A methionine on one strand of the target sits in the middle of the site, surrounded by hydrophobic side chains from a nanobody. The target is the alpha subunit of a phenylalanyl-tRNA synthetase from the Bacteroidota/Chlorobiota group, or possibly one domain of it. All structures and outcomes here are computed by structure prediction, and real binding may differ.

Target sequence: MKKDIEFPQIENVFVTIAKNEEKDMWQVYLLNRHQEQLDTVMVTSKGYGKKGGKEQKTSVLRHMIPQIEPGEYALIEPIDQQVFHLNNEYWVSFFIKGQLYDKKYIFVPETIIQDNLSFIKELGMQGVLHQ

Starting nanobody: QVQLQESGGGLVQPGGSLRLSCAASGFTVSDAVMGWFRQAPGKEREFVAASYWELGTTNYADSVKGRFTISTDNAKNTVYLQMNSLNSGDTAVYYCAALFWDDGDGDPNGVRAYWGQGTQVTVSS

The two are predicted to dock like this:
Amino acid sequence: MKKDIEFPQIENVFVTIAKNEEKDMWQVYLLNRHQEQLDTVMVTSKGYGKKGGKEQKTSVLRHMIPQIEPGEYALIEPIDQQVFHLNNEYWVSFFIKGQLYDKKYIFVPETIIQDNLSFIKELGMQGVLHQ
Amino acid sequence: QVQLQESGGGLVQPGGSLRLSCAASGFTVSDAVMGWFRQAPGKEREFVAASYWELGTTNYADSVKGRFTISTDNAKNTVYLQMNSLNSGDTAVYYCAALFWDDGDGDPNGVRAYWGQGTQVTVSS
Repeated sequence: MKKDIEFPQIENVFVTIAKNEEKDMWQVYLLNRHQEQLDTVMVTSKGYGKKGGKEQKTSVLRHMIPQIEPGEYALIEPIDQQVFHLNNEYWVSFFIKGQLYDKKYIFVPETIIQDNLSFIKELGMQGVLHQ
Repeated sequence: QVQLQESGGGLVQPGGSLRLSCAASGFTVSDAVMGWFRQAPGKEREFVAASYWELGTTNYADSVKGRFTISTDNAKNTVYLQMNSLNSGDTAVYYCAALFWDDGDGDPNGVRAYWGQGTQVTVSS
């Protein structure tokens, strides 16, 4: 019964945590490397995990981005490296025309480290790219 | 109980105007992303317009930009779609939608969508 419901799959829509060297800050972006425009992008972000054996959670933040053209990107939010020891979750939903898509992106601890950075051409920044 | 009821559809001549209404109950429209979609016979449903009152943001499909305007009356808990310069390509059933962040411990969707029953718009040549 439940496998009779097929959720649409989407590729080439990425979340990245990137270092903006000019502003000396880390920022989270949504990148549209898909061929279609994303409409009515809705994002929920939250952090969770442990620090010193104690459970820690961040606030839950919500974002709405009206549209993202193919090949373009949008800033979701700044992020403080003090939370990189948490799981940083981004739940992203959008329409491509009339079809709703959603996808969850989780940056686990150890993901946002120097060895994992790569150049993100659309941003001109070093970052960790999540698909 | 989230409920959406569209009204204001009808028959209109090319170049004419209509205003659609979507009366909402069971939630406050300013708390949701409110949208309009349409479906012509034999075609897939397509996006028309959306707004999020809390951030003052709106977006439109390219085919309706400059002709359609989405707006909200929070006192009446109602969302509108003002449609101007109508042409035959605008003939469709128009649906109101309410989109909510599903950001609790629930899984798997980040957004939950609720749909109205639709209102017919016919642009006769």

Residues are numbered sequentially along each chain, without an antibody numbering scheme, so the central methionine is Met42. Each round makes one mutation in the parent sequence, the best design up to that point.

## Round 1: N109G

N109G removes a CDR3 side chain that only grazes the target's Phe7, Trp91 and Asp102. The binder's predicted hold on the target is essentially unchanged. The glycine still brushes Trp91. Binder Gly110 loses its backbone hydrogen bond to target Asp102, while binder Arg45 gains one to the backbone of target Gly98. The asparagine seems to contribute little.

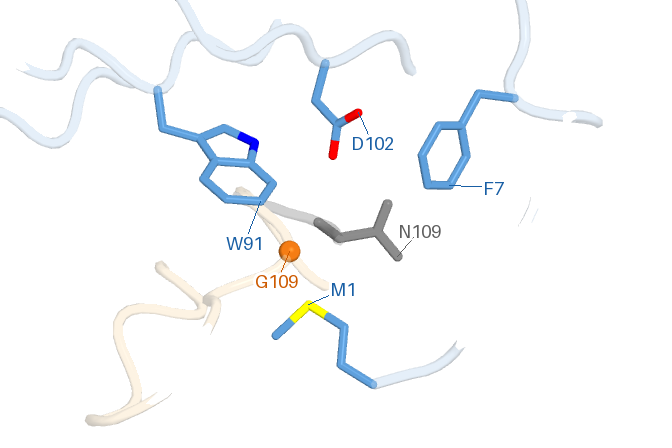
N109G near target Met1, Phe7, Trp91 and Asp102, with the old side chain gray, the new one orange and target residues blue. Throughout, dashed lines are the polar contacts of just the one model drawn; a bond that most other predictions lack is treated as absent in the text.

## Round 2: L99A

Leu99, in CDR3, rests against the target's Met42 and Phe95, and L99A shortens it to a methyl group. Modelled in the complex, the variant is a weaker binder. Alanine keeps both partners but probably fills the space between them less well. Binder Trp101 also trades its hydrogen bond to the backbone of target Val43 for one to Thr44, and a new salt bridge from binder Glu44 to target Lys97 does not make up the deficit.

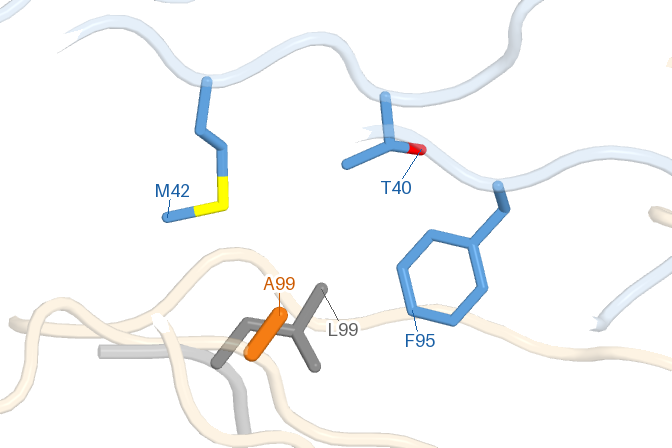
L99A with target Thr40, Met42 and Phe95.

## Round 3: G110T

G110T adds a branched side chain to a CDR3 glycine whose backbone hydrogen-bonds to target Asp102. Once it is introduced, the predicted interaction weakens. Threonine only skims the target's Lys3, Asp4 and Asp102, and the hydrogen bond disappears. Binder Val111 leaves Met42, and Trp101 loses its bond to Val43. The loop may need glycine's backbone freedom to seat these neighbours.

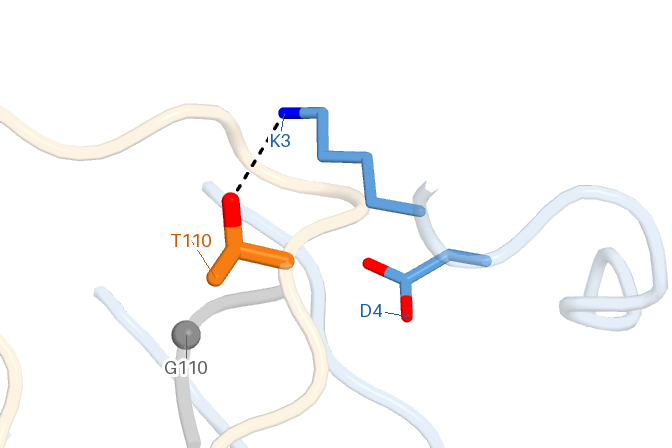
G110T near target Lys3 and Asp4, with the old binder laid onto the new pose.

## Round 4: L99F

L99F puts an aromatic ring in place of the leucine that meets target Met42 and Phe95. The prediction is a poorer binder. Phenylalanine reaches the same partners, while binder Trp101 now leans against target Val43 and His63 and loses its hydrogen bond. Since alanine also fares poorly, this space appears to suit a medium-sized side chain.

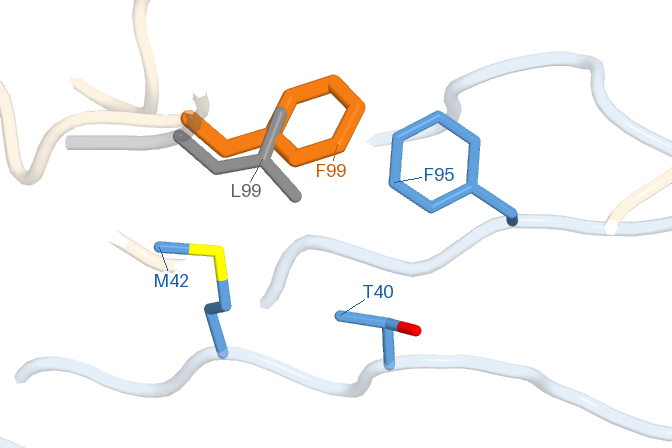
L99F with target Thr40, Met42 and Phe95.

## Round 5: W101V

Trp101, in CDR3, lies across the target's Met42, Arg62 and Met64 and hydrogen-bonds to the backbone of Val43. The sequence containing W101V is predicted to bind far more loosely. Valine reaches only Arg62, and the whole pose shifts: binder Tyr52 moves against Met42 and Arg62, while Val33 leaves Met64 and Leu99 leaves Phe95. The broad indole ring probably anchors the nanobody by covering a surface that valine cannot span.

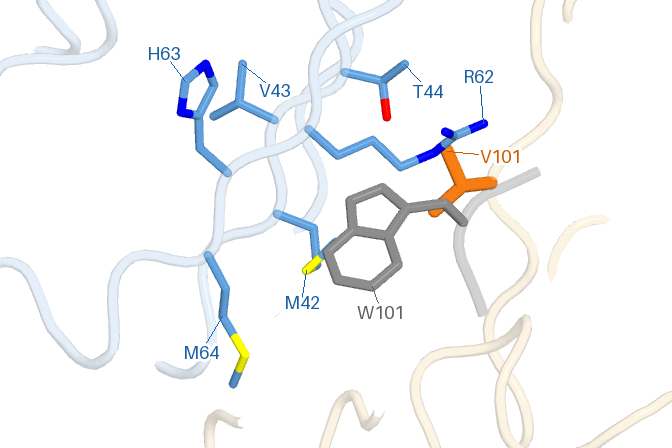
W101V with target Met42, Val43, Thr44, Arg62, His63 and Met64.

## Round 6: N109F

N109F offers a large ring where asparagine lightly touches target Phe7, Trp91 and Asp102. The binder is expected to stick about as well as before. The ring settles against the target's Thr44, Lys46 and Val60, and its backbone hydrogen-bonds to Trp91. These contacts bring no clear gain. With glycine also neutral, the position seems tolerant of size.

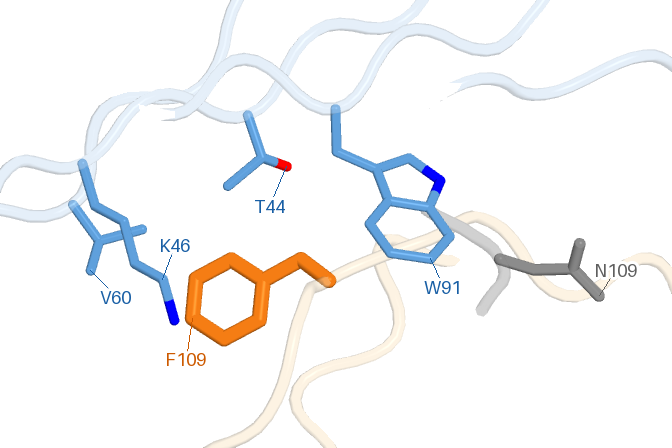
N109F with target Thr44, Lys46, Val60 and Trp91, the old binder being laid onto the new pose.

## Round 7: L99Y

L99Y replaces the leucine against target Met42 and Phe95 with a ring bearing a hydroxyl group. The modelled hold loosens. Tyrosine keeps both contacts, but binder Trp101 again loses its bond to Val43. All three replacements disturb that bond, suggesting that leucine's shape helps position the tryptophan.

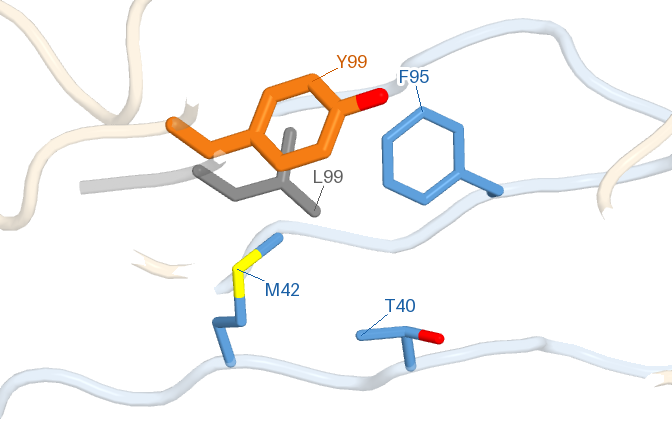
L99Y with target Thr40, Met42 and Phe95.

## Round 8: V33I

V33I adds one carbon to a CDR1 valine that contacts target Met42 and Met64. In the modelled complex, this variant appears to bind more weakly. Isoleucine retains both methionines and also reaches target Thr40, yet the bond from Trp101 to Val43 is lost. The extra bulk may crowd an already filled part of the interface.

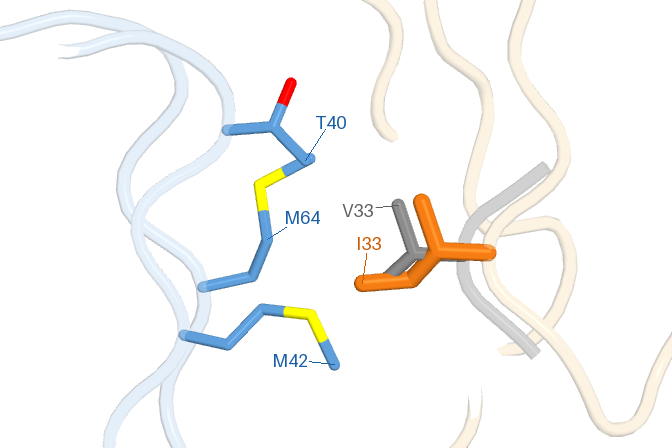
V33I with target Thr40, Met42 and Met64.

## Round 9: P108I

Pro108, in CDR3, has only glancing contact with target Trp91 and Asp102. With P108I in place, the predicted interaction stays much the same. Isoleucine brushes target Lys46 and Trp91, and binder Gly110 loses its hydrogen bond. As in round 1, that loss has no evident cost, so it alone is unlikely to explain the G110T result.

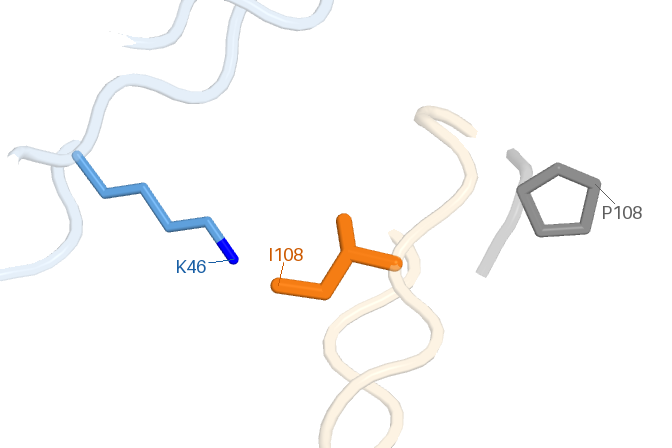
P108I near target Lys46, with the old binder laid onto the new pose.

## Round 10: L55F

L55F enlarges a CDR2 residue that just reaches target Met64. For predicted binding, the change is neutral. The ring makes firmer contact with Met64, but probably lies too near the edge of the site for this to matter.

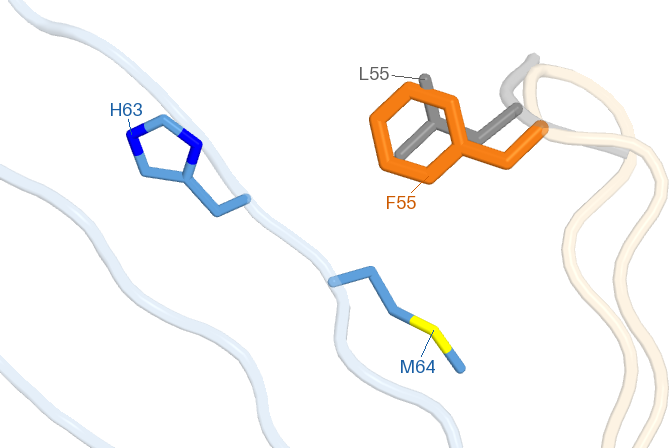
L55F with target His63 and Met64.

## Round 11: L55V

L55V shortens the same leucine at the fringe of target Met64. The resulting sequence is computed to bind about as tightly as its parent. Valine has no steady contact with the target, and Gly110 again loses its bond. Neither adding nor removing bulk matters much here, and after these rounds the starting design remains the parent sequence.

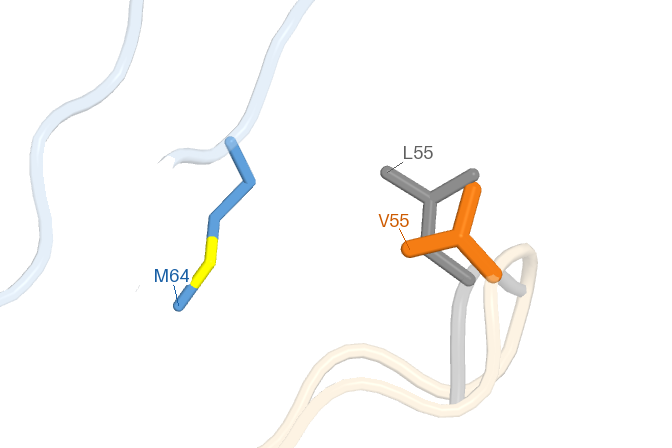
L55V near target Met64.

## Round 12: R112S

R112S exchanges a long, charged CDR3 side chain, which has no lasting target contact, for a small polar one. The binder is predicted to stick more tightly. Serine makes no steady contact either, but neighbouring Val111 now reaches target Leu100. The benefit may be indirect, with a smaller side chain letting the loop settle. R112S joins the parent sequence.

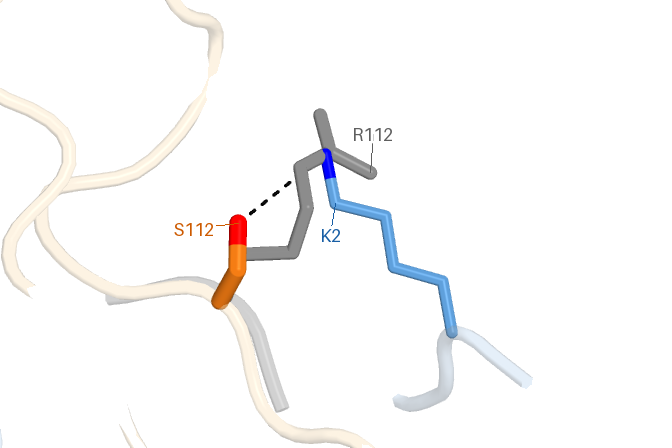
R112S near target Lys2.

## Round 13: D107Q

D107Q removes a negative charge from a CDR3 residue that grazes target Trp91. The predicted hold tightens. Glutamine touches Trp91 just as lightly, so the contacts do not explain the gain. The mutation is carried forward alongside R112S.

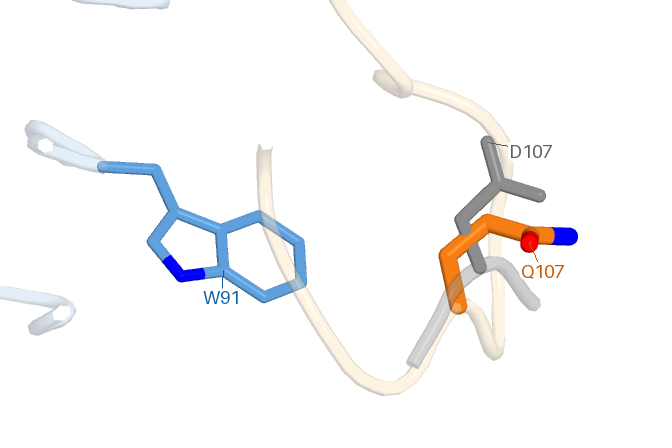
D107Q near target Trp91.

## Round 14: T57F

Thr57, in CDR2, rests on target Pro66, and T57F replaces it with an aromatic ring. The modelled variant is a stronger binder. Phenylalanine spreads over the target's Thr40, Met64, Ile65 and Pro66, a largely nonpolar patch that threonine is probably too small to cover. Nearby, binder Leu55 closes on Met64, and binder Tyr52 and Asn59 gain hydrogen bonds to target Arg62 and Asp39, respectively. The bond from Trp101 to Val43 is lost, so it is evidently not indispensable. T57F enters the parent sequence.

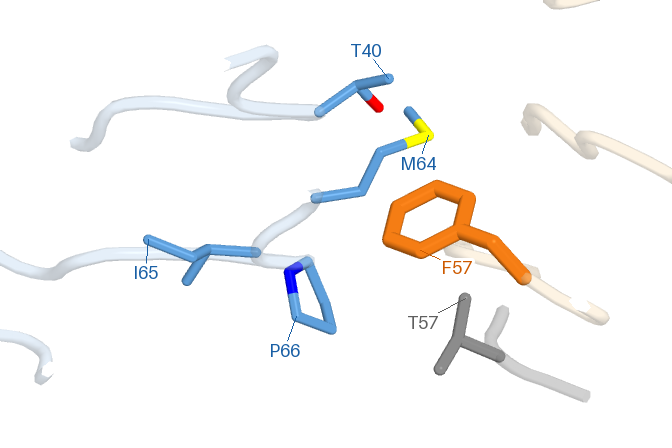
T57F with target Thr40, Met64, Ile65 and Pro66.

## Round 15: S112F

In the current parent, Ser112 lightly touches target Lys3. Once S112F is introduced, the predicted interaction weakens sharply. The ring merely brushes target Ile5, while binder Asp105 loses its salt bridges to target Lys46 and Lys57, and Asn59 loses its bond to Asp39. Serine outperforms both arginine and phenylalanine, suggesting that bulk here unsettles CDR3. Serine stays.

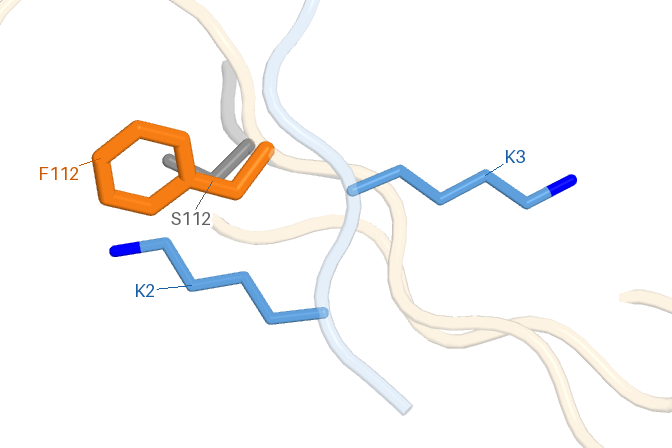
S112F near target Lys2 and Lys3.

## Round 16: F57Q

F57Q substitutes a flexible polar side chain for the ring covering target Thr40, Met64, Ile65 and Pro66. The prediction is a much poorer binder. Glutamine contacts Met64 and hydrogen-bonds to its backbone, but leaves the rest of the patch. Binder Val33 and Leu55 lose their contact with Met64, and Tyr52 its bond to Arg62. Although Trp101 regains its bond to Val43, hydrogen bonds seem a poor substitute for nonpolar coverage here. Phenylalanine is retained.

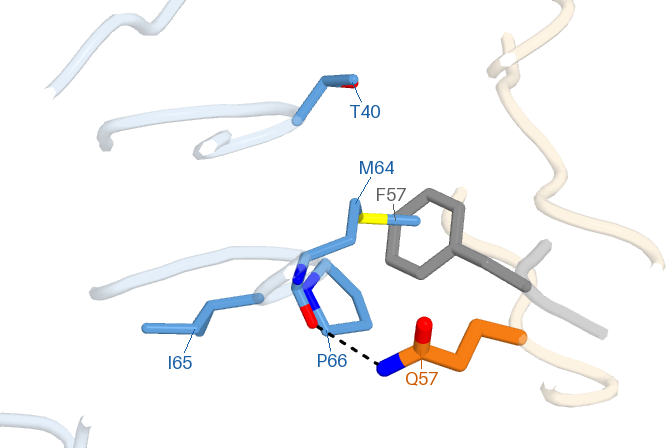
F57Q with target Thr40, Met64, Ile65 and Pro66.

## Round 17: G104D

G104D adds an acidic side chain to a CDR3 glycine that grazes target Lys46. The binder is expected to stick much as before. Aspartate remains at the margin of Lys46 and forms no salt bridge, probably because the charges are not placed closely enough. The mutation is not kept.

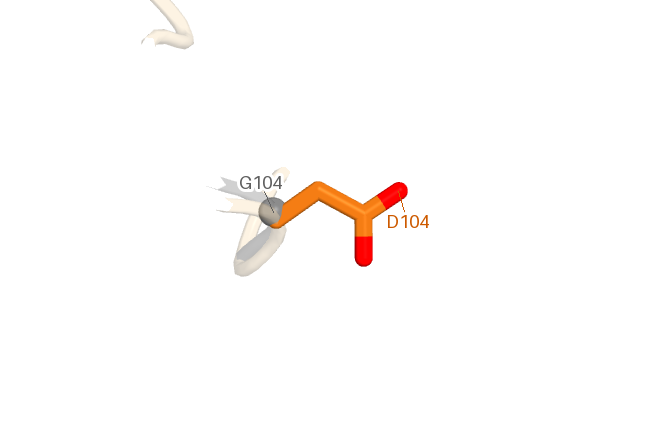
G104D, with no target residue close enough to be drawn.

## What the target asks of a binder

The best design combines R112S, D107Q and T57F, and its predicted binding is far better than that of the start, with a confidently modelled interface.

Final nanobody: QVQLQESGGGLVQPGGSLRLSCAASGFTVSDAVMGWFRQAPGKEREFVAASYWELGFTNYADSVKGRFTISTDNAKNTVYLQMNSLNSGDTAVYYCAALFWDDGDGQPNGVSAYWGQGTQVTVSS

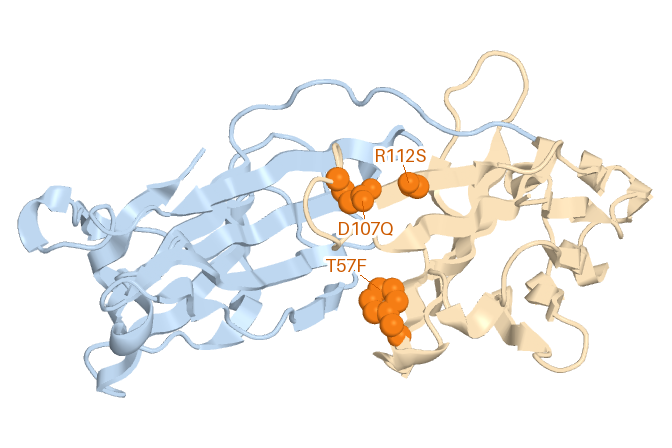
The final complex, with the target pale blue, the binder pale orange and side chains that differ from the start as orange spheres.

The predictions favor well-fitted hydrophobic coverage of the target's Met42, Met64 and Phe95. On the binder, this means tryptophan at 101, leucine at 99 and valine at 33, with phenylalanine at 57 extending the surface to target Thr40, Ile65 and Pro66. Around this core, binder Asp103 pairs with target Arg62, Asp105 pairs with Lys46 and Lys57, and Asn59 hydrogen-bonds to Asp39, Thr40 and Gln67, though these binder residues are untested.

Within CDR3, the predictions also favor glycine at 110, a small residue such as serine at 112, and glutamine over aspartate at 107. Binder positions 55, 104, 108 and 109 tolerate the changes tried but gain nothing from them. The changes to avoid are shrinking Trp101, resizing Leu99, enlarging Val33, adding bulk at 110 or 112, and trading the ring at 57 for a polar side chain.